The target is an acyl-CoA thioesterase from Eubacteriales, possibly a single domain of the protein.

Target sequence: MQALTHRVQYYETDRMGVTHHSNYIRFMEEARVAYLEQLGFPYAELERRGVISPVTAVNCKYLATTTFDDRITVDVRVEAFNGVVLTIGYDMTKQDGTRVFTGTSEHCFLNPEGHFIRLRRDQKEFYEMLMRELNVHHPAEGETSHE

Starting minibinder sequence: GLESYAEQFDRFLAEALKSKEPASLNFRARSPNGDYELRPRAEPDPDGRWQLTLSLISAAGRLKETHEFLVRNAAEGRYYFDQLLEEIEWFMAQ

Predicted structure:
């Protein structure tokens, strides 16, 4: 698994030379897409299978500023998943190891008609991948019965 | 006329900073695509800074954004509030 690294561009900064906060949401999206693709589930393939996954919430904590030419590495994980709602966690660090951002995004899953779907029933492989990723993130807390 | 969101925010933050106690405010915005709530909240930090939380919520509850910034004074708080207002104005213009 290779984490996404983004190099801050001039057009991403404001008049004070500080990365505009809205760009971190774009970094989250790019990293999430790359993460799922590396796990074998590109968003285009999910959509072809009839799975639409809108974002229903984001939580962003801005810990330190960034500026032009900073390199931001985005670490992505499955934070929580109950079969219906997926929570993805993000940690962003710049080149010197400074933590600059932490956050989450919440996602639901719909068919093309806009009705909620059950991943366990309707997209079993994707469901099982998400459950495995959840267990990797929480090995000591969630799956002691598998030990 | 009516007091702008920016004027209401300035008063809210000045009062919070002076009292040194947590405070919050709620704005409502209407658009052709639905209603939105903007909820600033300010909480003091023991080291003299403030945690400014800006939350944007669609009235239908389909989208919620929460942004937490550390600020040292009213000017820094207003800076982030203005950025969020730009997002709302852009969104509402679509």

All structures and changes in binding described here come from computation, not from experiment.

The first design applies Thr66Glu + Phe69Asp to the parent sequence, meaning the best binder so far. Binder Thr66, in strand 4, forms backbone hydrogen bonds with target Val58 and Cys60 and rests against Asn59, while binder Phe69 packs on target His21 and Tyr62. Predicted binding is much weaker, and the design cannot be placed reliably on the target. Putting a carboxylate beside those two rings may be costly, but either substitution could be responsible.

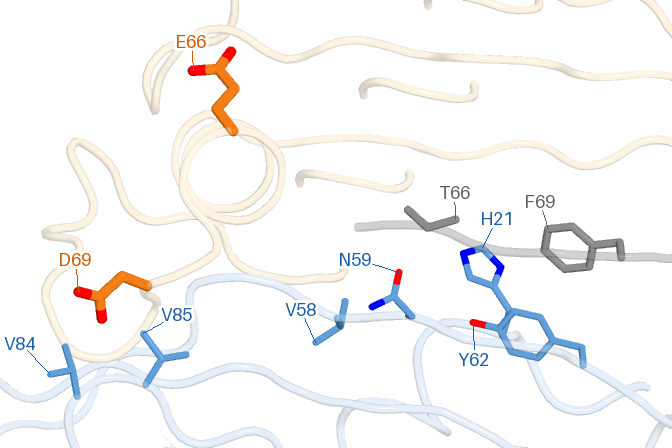
Thr66Glu + Phe69Asp overlaid on the parent's pose near target His21, Val58, Asn59 and Tyr62, with old side chains in gray, new ones in orange and target residues in blue. Here and below, any dashes link polar atoms that lie close in one sampled model; the text follows the consensus of the predictions, so the two can differ.

Gln83Gly alters helix 2 of the binder, where the glutamine hydrogen-bonds to target Asp14 and His21 and packs on His20 and His21. This design is predicted to bind far worse, with no dependable pose. Glycine has no side chain to reach those polar partners, and its flexibility may also loosen the helix.

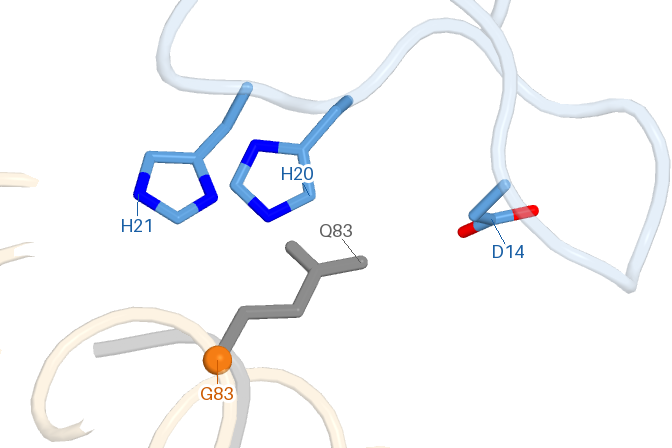
Gln83Gly overlaid on the parent's pose, with target Asp14, His20 and His21.

Further along that helix, Glu86Gln replaces a residue that only grazes target His20. Predicted binding is essentially unchanged. The glutamine makes no lasting contact, although neighboring binder Glu87 now packs on target His20 and Ser22 and hydrogen-bonds to the serine. The charge at position 86 seems to matter little.

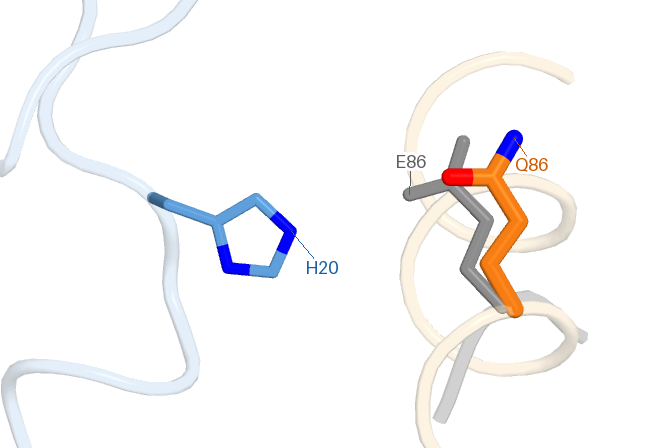
Glu86Gln beside target His20.

Lys64Tyr + Glu68Asp changes two residues that pair strand 4 with the target. Binder Lys64 makes backbone hydrogen bonds to target Thr56 and Val58, and binder Glu68 does the same with target Cys60 and Tyr62 while lying against Lys61. The pair is predicted to diminish binding, and the pose becomes uncertain. Aspartate is shorter than glutamate and generally less suited to strands, which could weaken the pairing, though the tyrosine's effect cannot be separated from it.

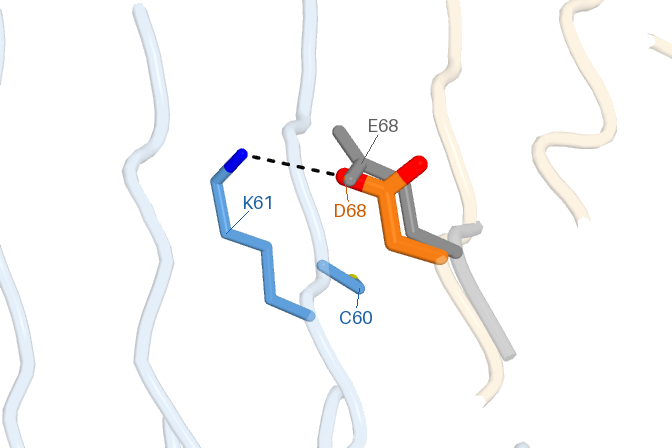
Glu68Asp with target Cys60 and Lys61.

Phe69Leu swaps the binder ring that sits against target His21 and Tyr62 for a branched aliphatic group. The design is predicted to bind much worse, and no trustworthy pose emerges. Hydrophobicity alone is evidently not enough here: in this parent, the flat ring probably fits the two target rings in a way leucine cannot copy.

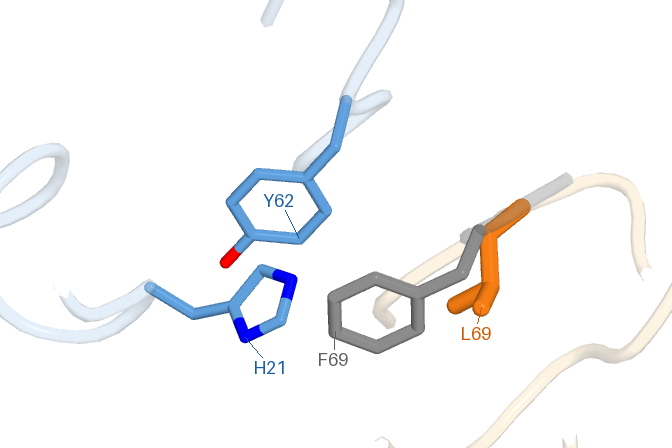
Phe69Leu with target His21 and Tyr62.

Leu63Tyr also lies in strand 4, where the binder's leucine makes only glancing contact with target Val55 and Thr56. Predicted binding is stronger. The tyrosine packs against both residues, suggesting that its longer, broader side chain covers surface that leucine hardly reaches. Elsewhere, binder Glu87 gains contact with target Ser22, while binder Glu65 and Thr66 lose their packing on target Val58 and Asn59, respectively. This design becomes the parent sequence.

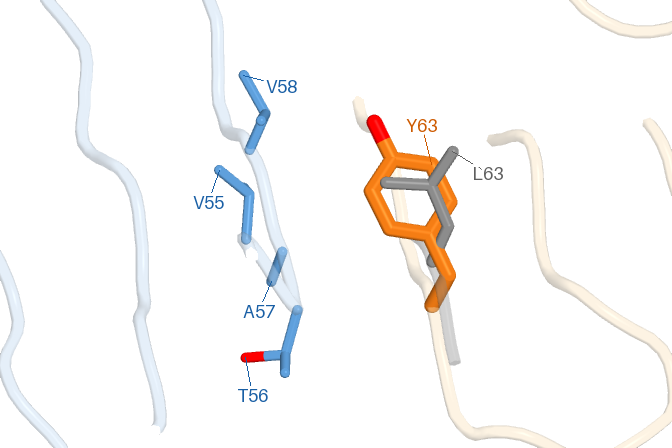
Leu63Tyr with target Val55, Thr56, Ala57 and Val58.

Arg62Gly + Gln83Gly removes two binder side chains. Arg62, in a loop, just brushes target Thr56, and Gln83 in this parent packs on and hydrogen-bonds to target His20. The combination is predicted to diminish binding sharply, leaving the placement in doubt. Losing the glutamine is the likelier cause, given its closer contact and the earlier result at that position.

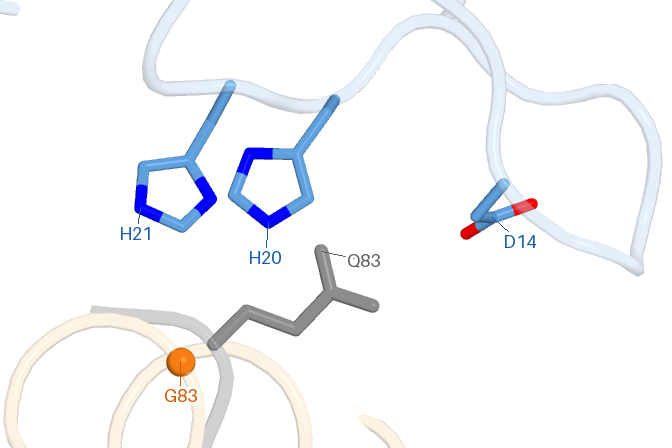
Gln83Gly from the double substitution, overlaid on the parent's pose near target Asp14, His20 and His21.

The next design makes Gln83Gly alone, taking away the side chain that engages target His20 while keeping binder Arg62. Predicted binding is again far weaker, without a reliable pose. This substitution is therefore enough to produce a large predicted loss, even with binder Tyr63 present.

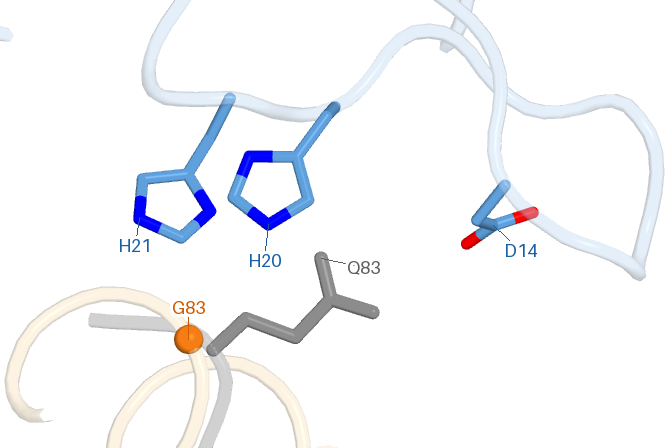
Gln83Gly alone, overlaid on the parent's pose beside target Asp14, His20 and His21.

Thr66Asn + Phe69Thr returns to strand 4, where binder Thr66 pairs with the backbone of target Val58 and Cys60 and binder Phe69 lies against target His21 and Tyr62. The design is predicted to bind about as well as the parent sequence, which is retained. Asn66 preserves the pairing and packs on target Asn59, and Thr69 hydrogen-bonds to the backbone of target Tyr62. In the binder's helix, Tyr80 packs on target His21, Gln83 bonds to that histidine's backbone, and Leu84 reaches target Tyr62. These new contacts may offset the missing ring, so phenylalanine is not the only workable choice at position 69.

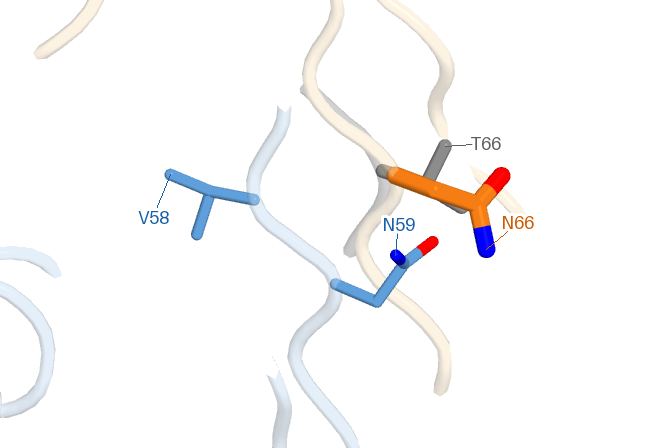
Thr66Asn with target Val58 and Asn59.

Lys64Gln removes a positive charge from the binder residue whose backbone bonds to target Thr56 and Val58. The substitution has no appreciable effect on predicted binding. Glutamine keeps those bonds and packs on target Ala57, and binder Thr66 regains contact with target Asn59. This fits a position that works mainly through its backbone.

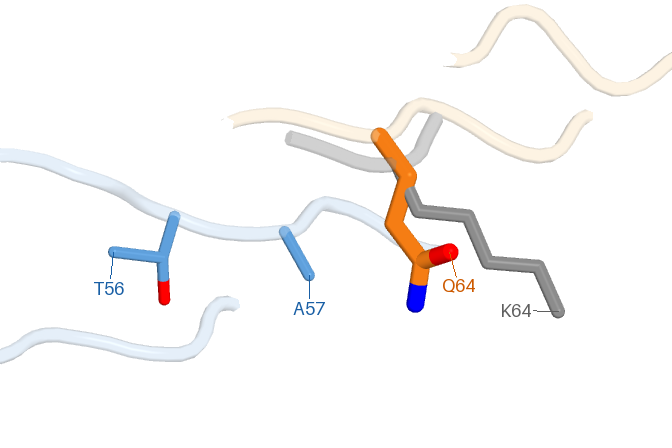
Lys64Gln with target Thr56 and Ala57.

Glu68Asp + Gln83Ser shortens two binder side chains. Glu68 pairs with target Cys60 and Tyr62 and packs on Lys61, while Gln83 hydrogen-bonds to and rests on target His20. This design is predicted to bind far worse. Asp68 keeps the glutamate's contacts and binder Lys64 gains one with target Ala57, but Ser83 scarcely reaches target His20 and His21. The contacts point toward serine being too short, although the aspartate may contribute.

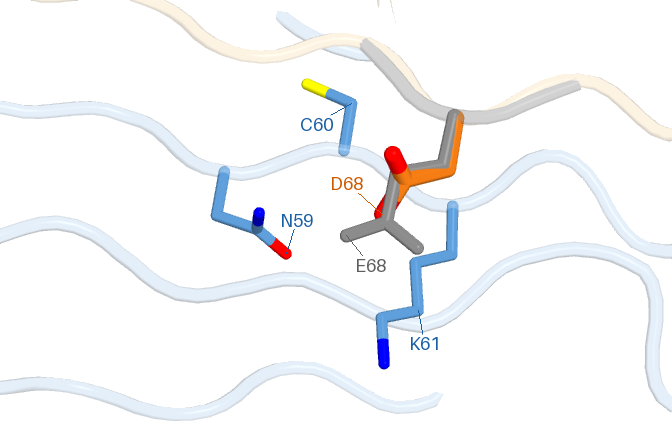
Glu68Asp with target Asn59, Cys60 and Lys61.

Tyr79Leu replaces a helix 2 residue that packs on and hydrogen-bonds to target Asp14. Predicted binding stays about level, and the parent sequence is kept. Leucine has no persistent contact with the target, so the tyrosine's bond seems to add little, perhaps because water can satisfy the aspartate about as well.

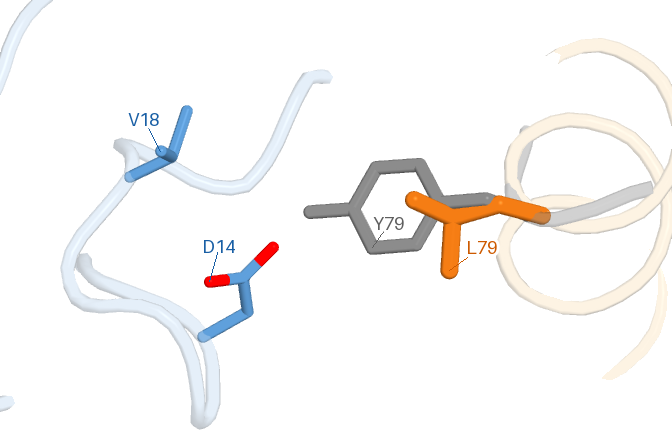
Tyr79Leu with target Asp14 and Val18.

Leu84Val trims a residue in the same binder helix that lightly touches target His21. The substitution is predicted to boost binding. Although smaller, valine packs against the histidine, possibly because its compact shape lets the helix settle more snugly. Val84 joins Tyr63 in the parent sequence.

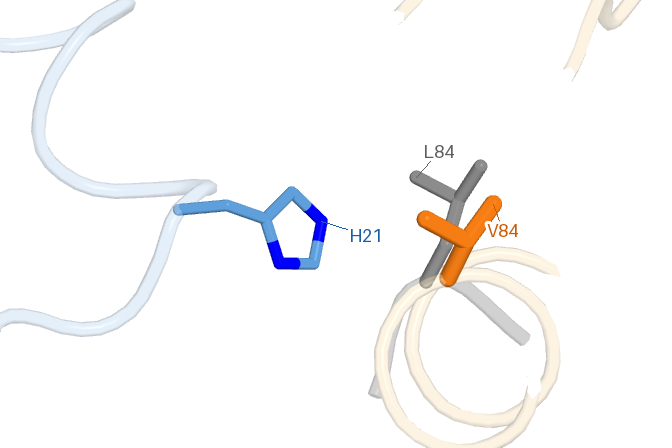
Leu84Val beside target His21.

Thr66Arg + Tyr79His changes both the strand and the helix. Binder Thr66 makes backbone bonds to target Val58 and Cys60, and binder Tyr79 contacts target Asp14 through packing and a hydrogen bond. The design is predicted to bind better. Arg66 maintains the pairing and packs on target Asn59, while His79 keeps the interactions with target Asp14 and adds packing on Met16. Either added contact could explain the gain, and neither substitution is tested alone. Both are carried into the parent sequence.

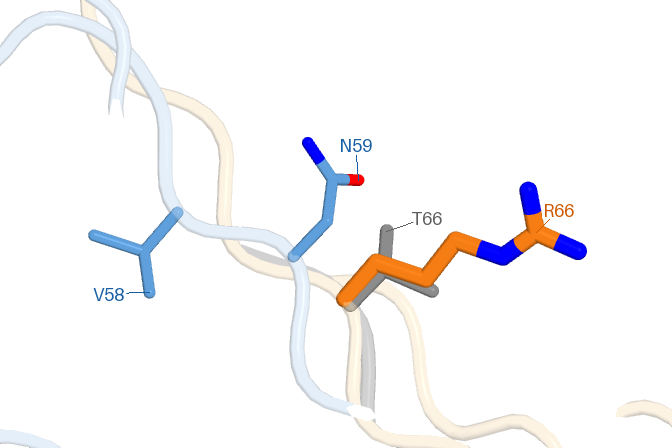
Thr66Arg with target Val58 and Asn59.

Lys64Arg + Gln83Gly is applied to this updated parent. Binder Lys64 pairs with target Thr56 and Val58 and packs on Ala57, and binder Gln83 hydrogen-bonds to target Asp14 and His21 and packs on His20. Predicted binding is weaker. Arg64 retains the lysine's contacts and adds a salt bridge to target Glu106, but Gly83 is left almost out of reach of the histidines. The glycine is the probable cause, in line with its earlier results.

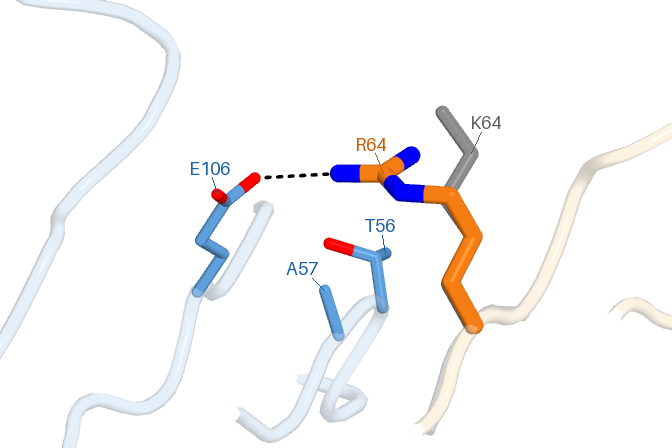
Lys64Arg from the double substitution, with target Thr56, Ala57 and Glu106.

Lys64Arg on its own changes the binder residue lying along target Thr56, Ala57 and Val58 while leaving binder Gln83 intact. Predicted binding is comparable to that of the parent sequence, which stays in place. The salt bridge to target Glu106 forms again without a clear benefit, perhaps because pairing the charges barely repays the cost of shedding their water. This also supports attributing the preceding loss to Gln83Gly.

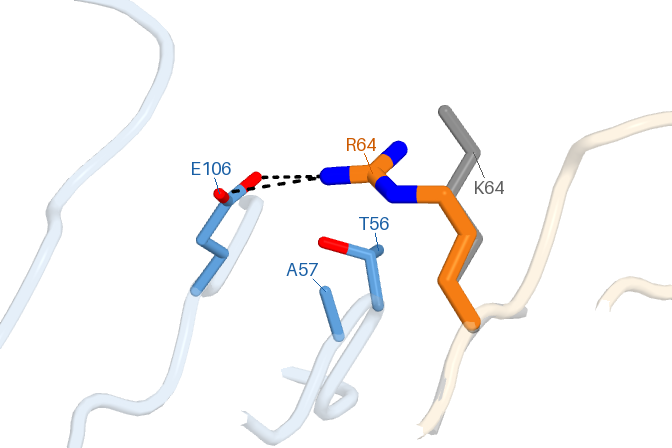
Lys64Arg alone, with target Thr56, Ala57 and Glu106.

The best design overall carries Leu63Tyr + Thr66Arg + Tyr79His + Leu84Val. It is predicted to bind far better than the starting binder, and its interface is modelled with confidence.

Final sequence: GLESYAEQFDRFLAEALKSKEPASLNFRARSPNGDYELRPRAEPDPDGRWQLTLSLISAAGRYKERHEFLVRNAAEGRHYFDQVLEEIEWFMAQ

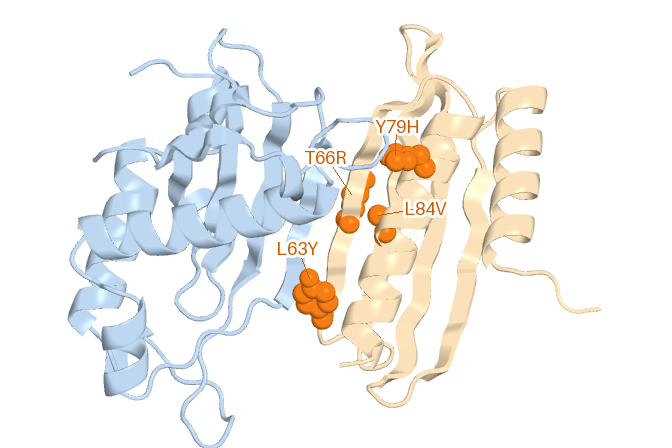
The final complex, with the target in pale blue, the binder in pale orange and the side chains that differ from the start as orange spheres.

Against this target, the predictions favor a binder strand whose positions 64, 66 and 68 pair with the backbone of target Thr56, Val58, Cys60 and Tyr62. Binder position 64 accepts lysine, glutamine or arginine, and the best design has arginine at 66 and glutamate at 68. A large aromatic side chain at binder position 63 is favored for covering target Val55 and Thr56. At the other end, binder His67 and Phe69 meet target Tyr62, with the phenylalanine also packing on His21.

On the binder helix, the predictions most consistently favor the long polar Gln83, which reaches target Asp14, His20 and His21. Compact Val84 suits target His21, and binder Glu87 rests on target His20 and Ser22. Binder His79 contacts target Asp14 and Met16, though its predicted benefit is seen only together with Arg66.

The substitutions to avoid are glycine at binder position 83 and leucine at 69. Ser83, Asp68, Asp69, Glu66, Tyr64 and Gly62 in the binder call for caution, but each appears only in a pair predicted to bind worse, so their individual effects remain unresolved.